# A minibinder for a Streptomyces pyrroline-5-carboxylate reductase domain protein

The target is a pyrroline-5-carboxylate reductase catalytic N-terminal domain-containing protein from Streptomyces.

Target sequence: MKIGIIGAGNIGGNLTRRLTALGHDVSVANSRGPETLSALAEETGATAVAASEAARDADVVVVTVPLKAVPNLPDGFLDGAAEGAVVIDTGNYYPQQRDGRITAIEDGLPESRWTEQQIGHPVIKAFNGTYAQDILDRGAPQGSPGRQALPVAGDDPAAKQAVRDLIDELGFDTVDAGGLDESWRQQPGTPVYGNRGDADAIVKALAEASPERTAEWRA

Starting binder sequence: KLEEAMAKLKEYVEAQDYNEFHYYYGEMMRSDELTKEEKKIVMKEFFALMQVALDNDPEGFEAFVE

Predicted structure:
């Protein structure tokens, strides 16, 4: 597939490494410009591009920037995406450590609903509770005992299935975590977040989630 | 068990092993090995140590939180 990755921190970088190794055509961008990504591009064969160009002809776009940076993404950055393109939101809200106060999220809006509103496109929430190093080195073949499972939340069943297939190719099982209004179940501070368990463990963790943020996870 | 959990969290932060720091914390919160009150103590220490990490290694810690 053609995959656009917007953000080249630890998650975006390791997705670039894994997806190019699997034979996907990857474009990668950050906020500083493609010249700052020459090492990653040389290492992986990915194409370093401006953020405004990363989604061009993409079947899948991965938005993996800090939440505070989402409003600064270029206007129309998704306009060139392929018909039926899927957008993955990997973001997490860290108000005290990084993002500052985002009033809508503090008032109860799920993090991925906020991102969806900022970018003007439906999103599938995935990878947000997965350690970047695990993306690189914990993938296992289908049927492996204890294969780590990742939650996938979103409103479009076809888009969720496309994301689940991509995660399976990366070496992880998946759990359908419901619609985007239920995606708070995999946010920071929930039992799913940072969970390396198998599908049964992730199903249990989703069921145990509380919609209420504790003070430590708020602004 | 509480004292062991607190010592492990500190060891991971001092080693700048933020993935295992966070993962170990998550395991303690998901486990039945600590009482509800003990989990509150561990959570308080976890956030205090996150601040220590941010103060001592801001670039490394910010890269971890993505």
């Amino acid at each position: 597939m053609k995959i656009g990755i917007i953000g080249a921190g630890n998650i975006g970088g390791n997705l670039t490494r894994r997806l190019t190794a699997l034979g996907h055509d990857v474009s990668v961008a950050n906020s500083r410009g493609p010249e700052t990504l020459s090492a990653l591009a040389e290492e992986t064969g990915a194409t370093a591009v401006a953020a405004s160009e990363a989604a061009r002809d993409a079947d899948v776009v991965v938005v993996t920037v800090p939440l505070k940076a989402v409003p600064n993404l270029p206007d129309g950055f998704l306009d060139g995406a392929a018909e039926g393109a899927v957008v993955i939101d990997t973001g997490n809200y860290y108000p005290q450590q990084r993002d500052g106060r985002i009033t809508a999220i503090e008032d109860g809006l799920p993090e991925s609903r906020w991102t969806e509103q900022q970018i003007g496109h439906p999103v599938i929430k995935a990878f947000n509770g997965t350690y970047a190093q695990d993306i690189l080195d914990r993938g296992a073949p289908q049927g492996s005992p204890g294969r780590q499972a990742l939650p996938v939340a979103g409103d479009d069943p076809a888009a969720k299935q496309a994301v689940r297939d991509l995660i399976d190719e990366l070496g992880f099982d998946t759990v359908d975590a419901g619609g985007l209004d239920e995606s708070w179940r995999q946010q920071p501070g929930t039992p799913v977040y940072g969970n390396r368990g198998d599908a049964d463990a992730i199903v249990k963790a989703l069921a145990e989630a509380s919609p209420e943020r504790t003070a430590e996870w708020r602004a | 068990k509480l004292e062991e959990a607190m010592a492990k969290l500190k060891e991971y932060v001092e080693a700048q092993d933020y993935n295992e720091f966070h993962y170990y914390y998550g395991e303690m919160m998901r486990s039945d090995e600590l009482t509800k009150e003990e989990k509150k103590i561990v959570m308080k220490e976890f956030f205090a140590l996150m601040q220590v990490a941010l103060d001592n290694d801001p670039e490394g810690f910010e890269a971890f939180v993505e």

Every structure and every statement about binding here comes from calculation, not from experiment.

## The binder's central helices

The first candidate, R30L, comes out far behind in the prediction against the parent, meaning the best design so far, which for now is the starting binder. In helix 2, binder R30 hydrogen-bonds to the backbone of target P191 and Y193 and rests against target P191 and N195. Arginine suits an exposed loop because its long side chain ends in several donors for backbone carbonyls. Leucine is shorter and has no such donors, which may be why the candidate cannot be placed reliably on the target.

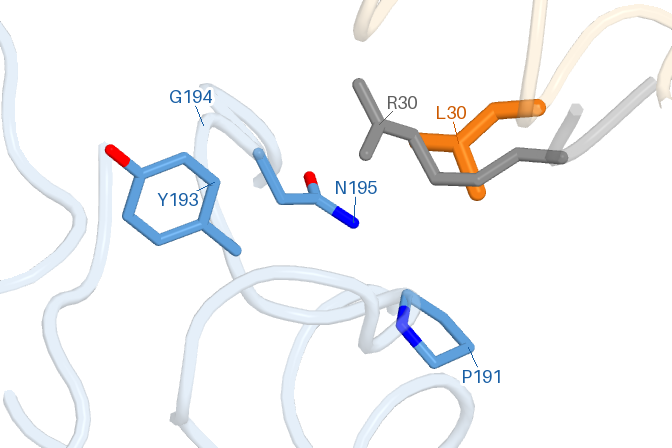
R30L near target P191, Y193, G194 and N195, with the old side chain in gray, the new one in orange and target residues in blue. Dashes in these pictures mark polar contacts in a single prediction; the text counts only contacts that most of the models share.

L54Y is disfavored by the calculation. Binder L54, in helix 3, only grazes target Q97, and with tyrosine there the binding arrangement becomes uncertain. So slight a contact does little to explain the result, although a broad, rigid ring may be hard to accommodate here.

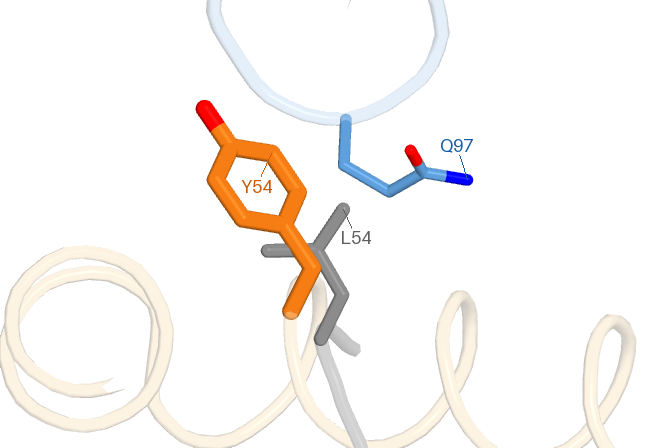
L54Y beside target Q97.

E20P is computed to be strongly unfavorable. Binder E20 forms a salt bridge with target R196, whereas the proline candidate has no dependable modelled complex. Proline removes the charge and also the backbone NH, and it can distort a helix. The cause could therefore be the lost ion pair, a disturbed helix 2, or both.

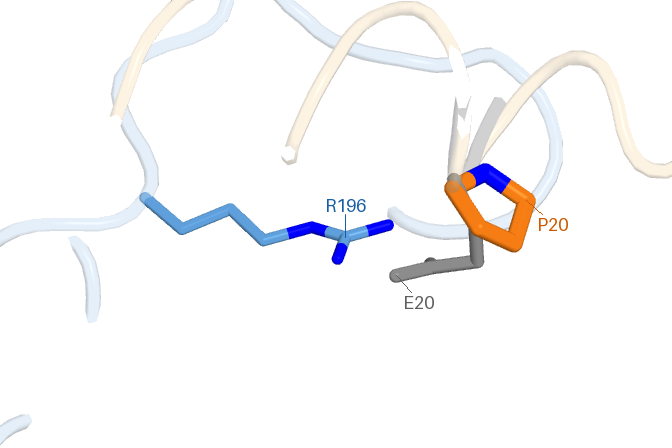
E20P laid onto the parent's pose, with target R196.

With F47N, the candidate falls far behind in the prediction. Binder F47, in helix 3, lies against target E216 and W217, where a phenyl ring can cover both the tryptophan and the nonpolar stem of the glutamate. Small, polar asparagine probably cannot replace that surface, and no convincing placement emerges.

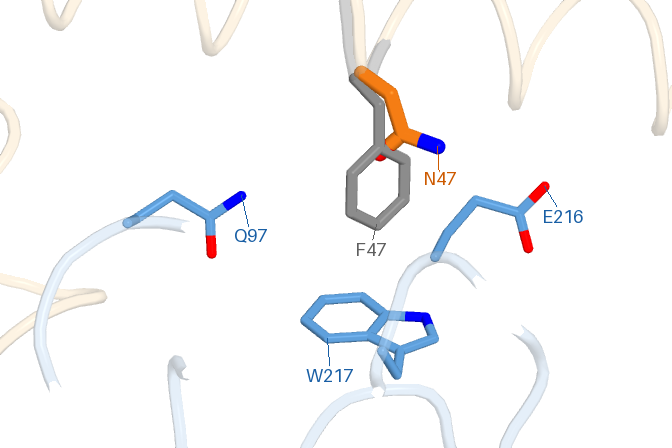
F47N superimposed on the parent's pose, with target Q97, E216 and W217.

## Helix 4 of the binder

The calculation heavily disfavors F61N. Binder F61 sits against target Q97, and with asparagine the model no longer settles on a clear complex. The ring may matter for covering the glutamine or for holding helix 4 against the rest of the binder, and this candidate cannot separate those roles.

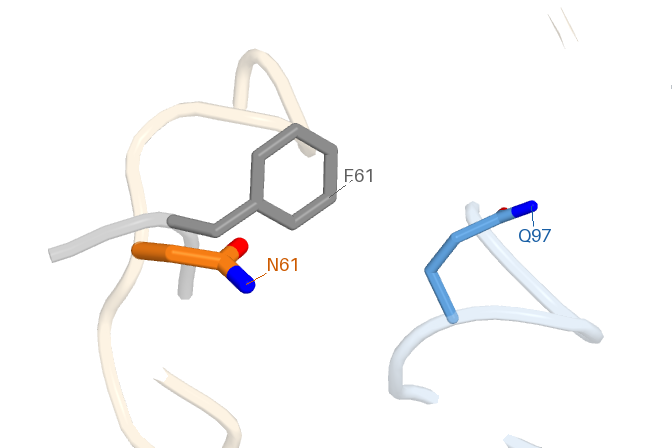
F61N overlaid on the parent's pose, with target Q97.

V65Q comes out behind in the prediction. Binder V65 touches the ring of target Y94 and makes a backbone hydrogen bond with target R98, while the new candidate's placement is too uncertain to assign contacts. Glutamine has the same backbone atoms as valine, so the likelier problem is a polar amide where a nonpolar group met the ring.

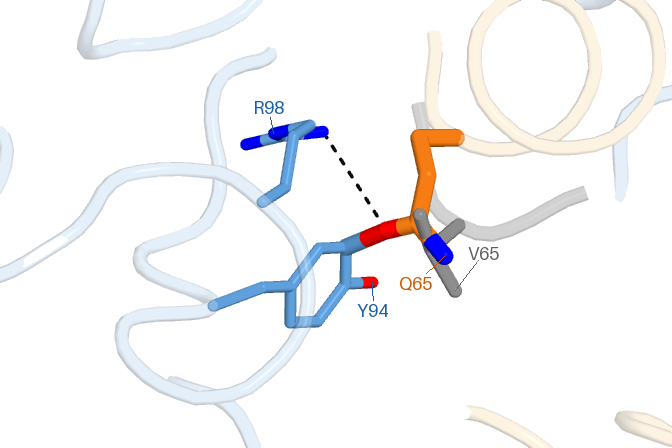
V65Q with target Y94 and R98.

A63K leaves the prediction essentially unchanged and is not carried forward. Alanine and lysine both make a backbone hydrogen bond with target N10, consistent with a contact that needs no particular side chain. Elsewhere, binder L54 settles against target Q97, with no net computed benefit.

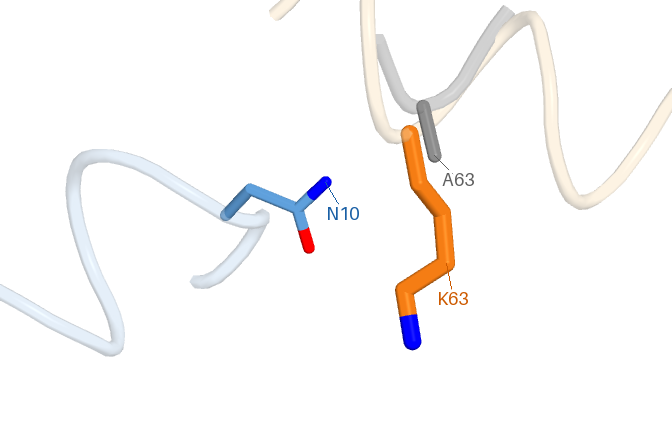
A63K next to target N10.

## Helices 2 and 3 of the binder

E20W is strongly disfavored by the calculation. Tryptophan cannot reproduce the salt bridge from binder E20 to target R196, and the model finds no trustworthy placement. Both replacements at this position remove the charge, but each also brings an awkward shape, so neither shows that the salt bridge itself is essential.

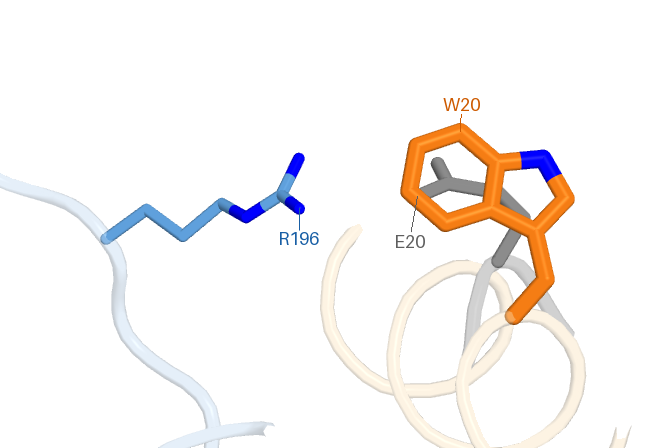
E20W with target R196.

Y23D puts the candidate far behind in the prediction. Binder Y23 nestles against target Y131 and R196 and shares a backbone hydrogen bond with that target tyrosine. Aspartate could in principle pair with the arginine, yet no clear complex results. An aromatic ring offers a flat face to both target side chains, and a short carboxylate seems a poor substitute.

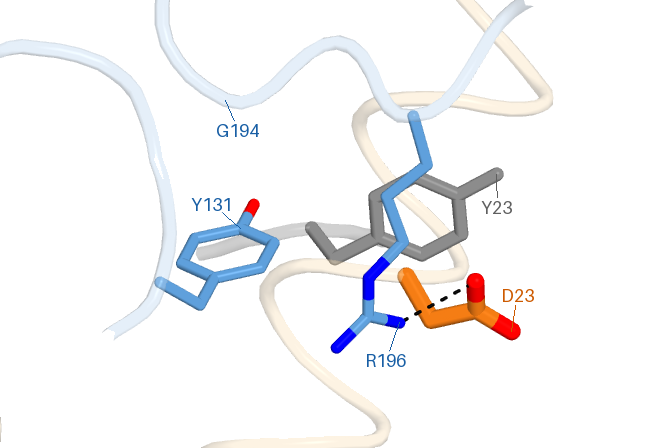
Y23D among target Y131, G194 and R196.

Y23Q is also computed to be highly unfavorable. The parent's contacts with target Y131 and R196 again give way to an uncertain arrangement. Glutamine is neutral and longer than aspartate, so negative charge alone cannot explain both results. The simpler inference is that binder position 23 needs its ring.

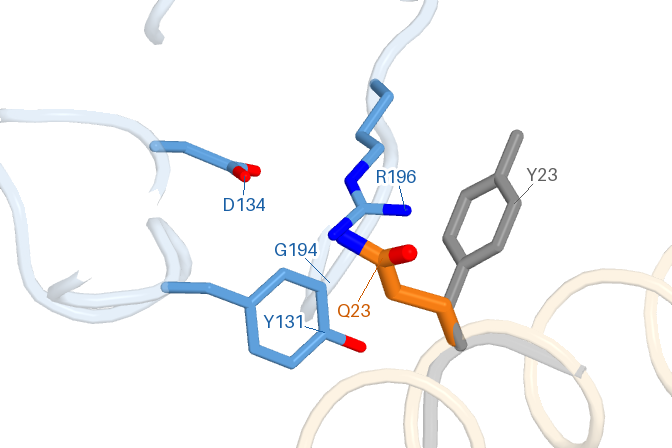
Y23Q laid onto the parent's pose, with target Y131, D134, G194 and R196.

L54K comes out level with the parent in the calculation and is not kept. Leucine brushes target Q97, and lysine brushes target Q96 and Q97, while binder F64 loses its contact with target Y131. Taken with L54Y, this suggests that the position accepts a flexible chain, even a charged one, more readily than a bulky ring.

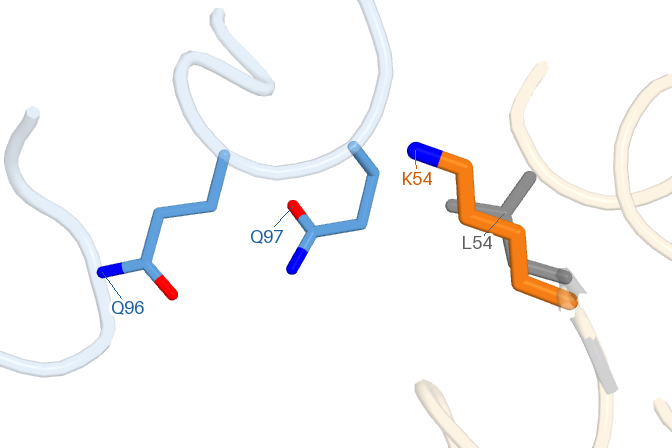
L54K near target Q96 and Q97.

K36E makes no appreciable difference to the prediction, so the parent stays. Neither lysine nor glutamate at this helix 3 position keeps up any contact with the target, which probably explains why even a charge reversal is tolerated.

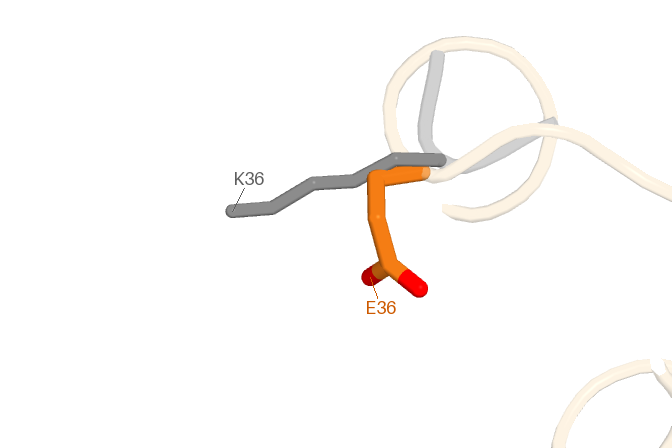
K36E, with no target residue close enough to be drawn.

## Around target Y131

N19D is computed to be about neutral and is set aside. In helix 2, binder N19 lies against target Y131, and aspartate does the same. The two side chains are nearly identical in size and shape, and the added charge gains no new partner.

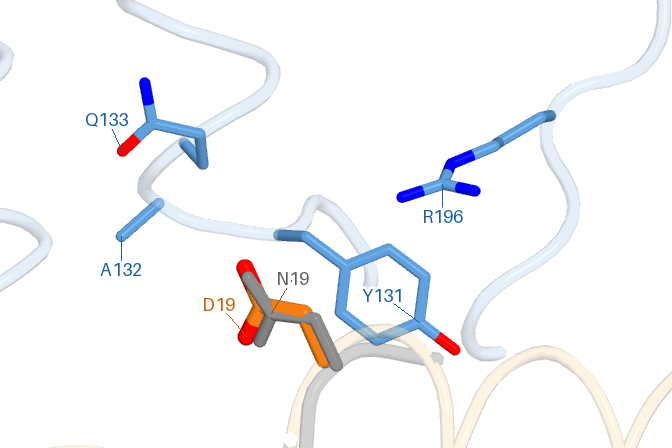
N19D with target Y131, A132, Q133 and R196.

N19F comes out far ahead in the prediction, and this candidate becomes the parent. Where asparagine meets only target Y131, phenylalanine reaches both Y131 and R196. A ring is well suited to lying against a tyrosine and an arginine, and since aspartate brings no gain here, the added aromatic surface is a plausible cause.

The rest of the interface adjusts too. Binder H22 gains a hydrogen bond to target Y94, and binder L54 closes against target Q97, so the benefit need not be entirely local. The salt bridge between binder E20 and target R196 disappears, showing that a favorable prediction does not require it once F19 is present.

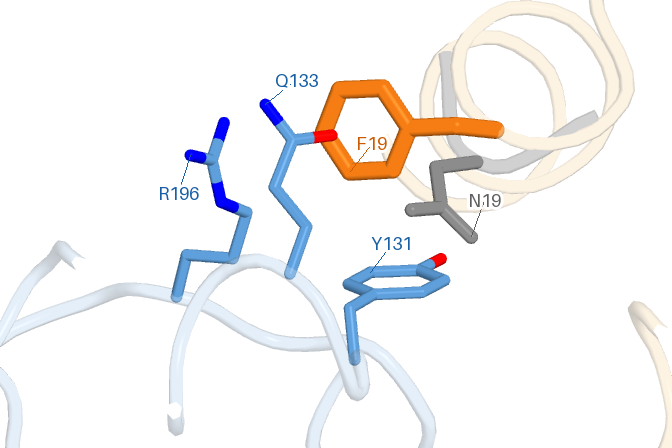
N19F with target Y131, Q133 and R196.

## Helix 3 and the binder's C-terminus

M43R is favored by the calculation and joins N19F in the parent. Methionine at this helix 3 position rests against target T214 and E216. Arginine keeps both contacts and adds a salt bridge to that glutamate. The gain probably comes from a side chain whose long stem stands in for methionine while its tip meets an opposite charge.

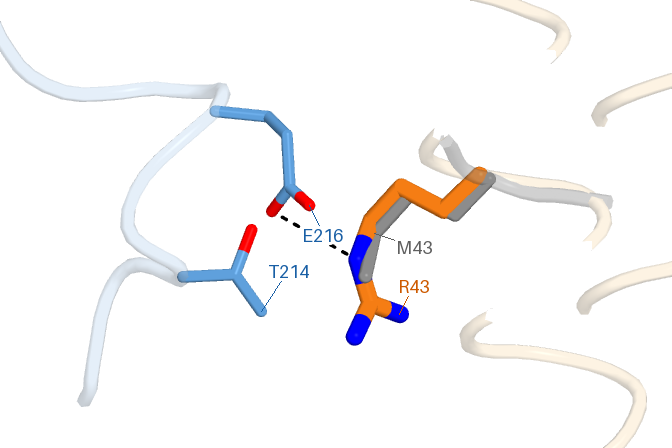
M43R beside target T214 and E216.

E66K roughly ties with the parent in the prediction and is not retained. In this parent, the binder's terminal E66 only skims target I11 and R98, and lysine makes similarly light contact with those two and target P66. A chain end is often mobile, which may be why the sign of its side-chain charge matters so little.

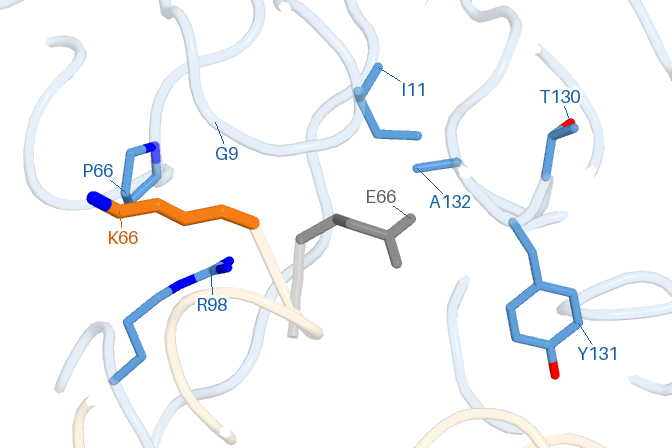
E66K with nearby target residues, including I11, P66 and R98.

F47Y is computed to be strongly unfavorable, so phenylalanine stays. Tyrosine preserves the contacts with target E216 and W217 and adds a hydrogen bond to the latter. Meanwhile, binder M50 gains contact with target Y94, and binder H22 loses its hydrogen bond to that residue.

These contacts do not clearly account for so large a drop. The hydroxyl may be costly to remove from water, or it may shift the binder slightly. Together with F47N, the result suggests a site that prefers a wholly nonpolar ring, and it shows that an extra hydrogen bond need not improve a design.

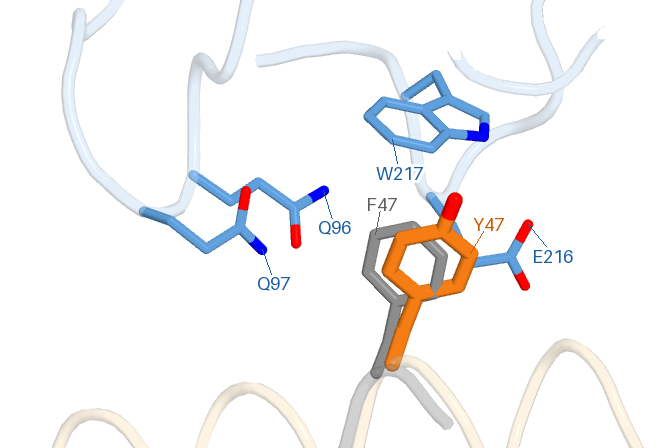
F47Y with target Q96, Q97, E216 and W217.

V65L comes out ahead in the prediction and is carried forward. In the parent, binder V65 still touches target Y94 but lacks the backbone hydrogen bond with target R98 seen in the starting design. Leucine makes both contacts, and the neighboring binder E66 gains a backbone-to-backbone hydrogen bond with target I11. Glutamine is disfavored here in the starting design, so length alone is unlikely to be the reason. A somewhat larger nonpolar side chain may seat the end of helix 4 better.

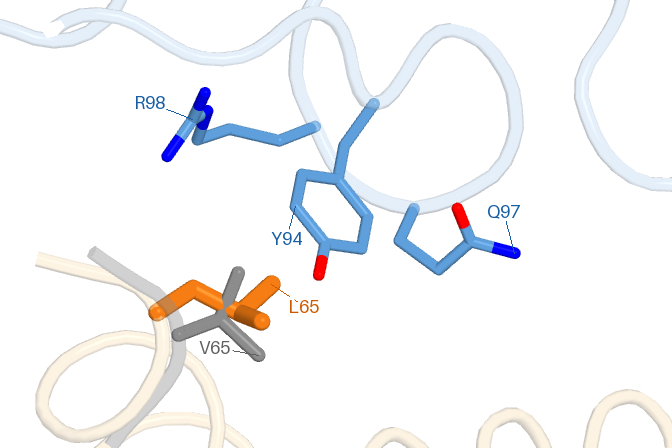
V65L near target Y94, Q97 and R98.

## The interface as a whole

The best design overall is N19F/M43R/V65L. It comes out far ahead of the starting binder in the prediction, and its interface is modelled with confidence.

Final binder sequence: KLEEAMAKLKEYVEAQDYFEFHYYYGEMMRSDELTKEEKKIVRKEFFALMQVALDNDPEGFEAFLE

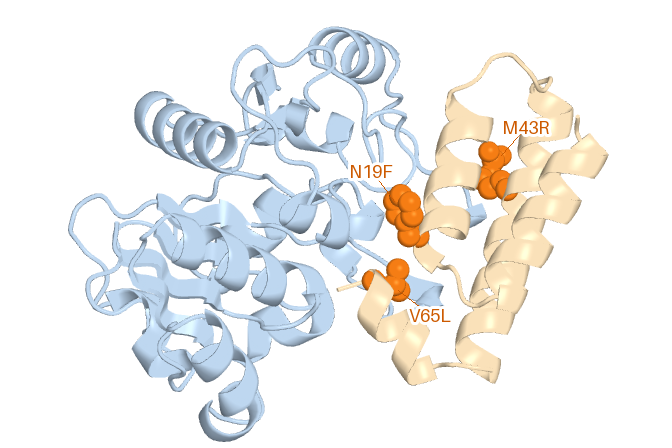
The whole final complex, with the target in pale blue, the binder in pale orange and the side chains changed by N19F/M43R/V65L as orange spheres.

On binder helix 2, the predictions favor aromatic rings at positions 19 and 23, facing target Y131 and R196. They also favor arginine at position 30, where it hydrogen-bonds to the backbone of target P191, Y193 and G194 in the final model. Binder H22 links target Y94 and Y131 through hydrogen bonds, though no candidate tests it.

On helix 3, the calculation prefers a long, positively charged side chain at position 43 beside target E216, and phenylalanine at position 47 against target Q97, E216 and W217. On helix 4, it prefers leucine at position 65 against target Y94. Binder F61 also appears worth keeping, although it is not among the final model's target contacts. Binder F46, M50 and F64 touch the target, but their importance is untested.

Binder positions 36, 63 and 66 tolerate the charge changes tried, and position 54 accepts lysine. The predictions argue against tyrosine at 54, proline or tryptophan at 20, leucine at 30, and polar replacements at 23, 47, 61 or 65, including even an added hydroxyl at 47. What they favor is closely fitting nonpolar surface against the target's aromatic residues, with arginines placed where a carboxylate or exposed backbone can receive them.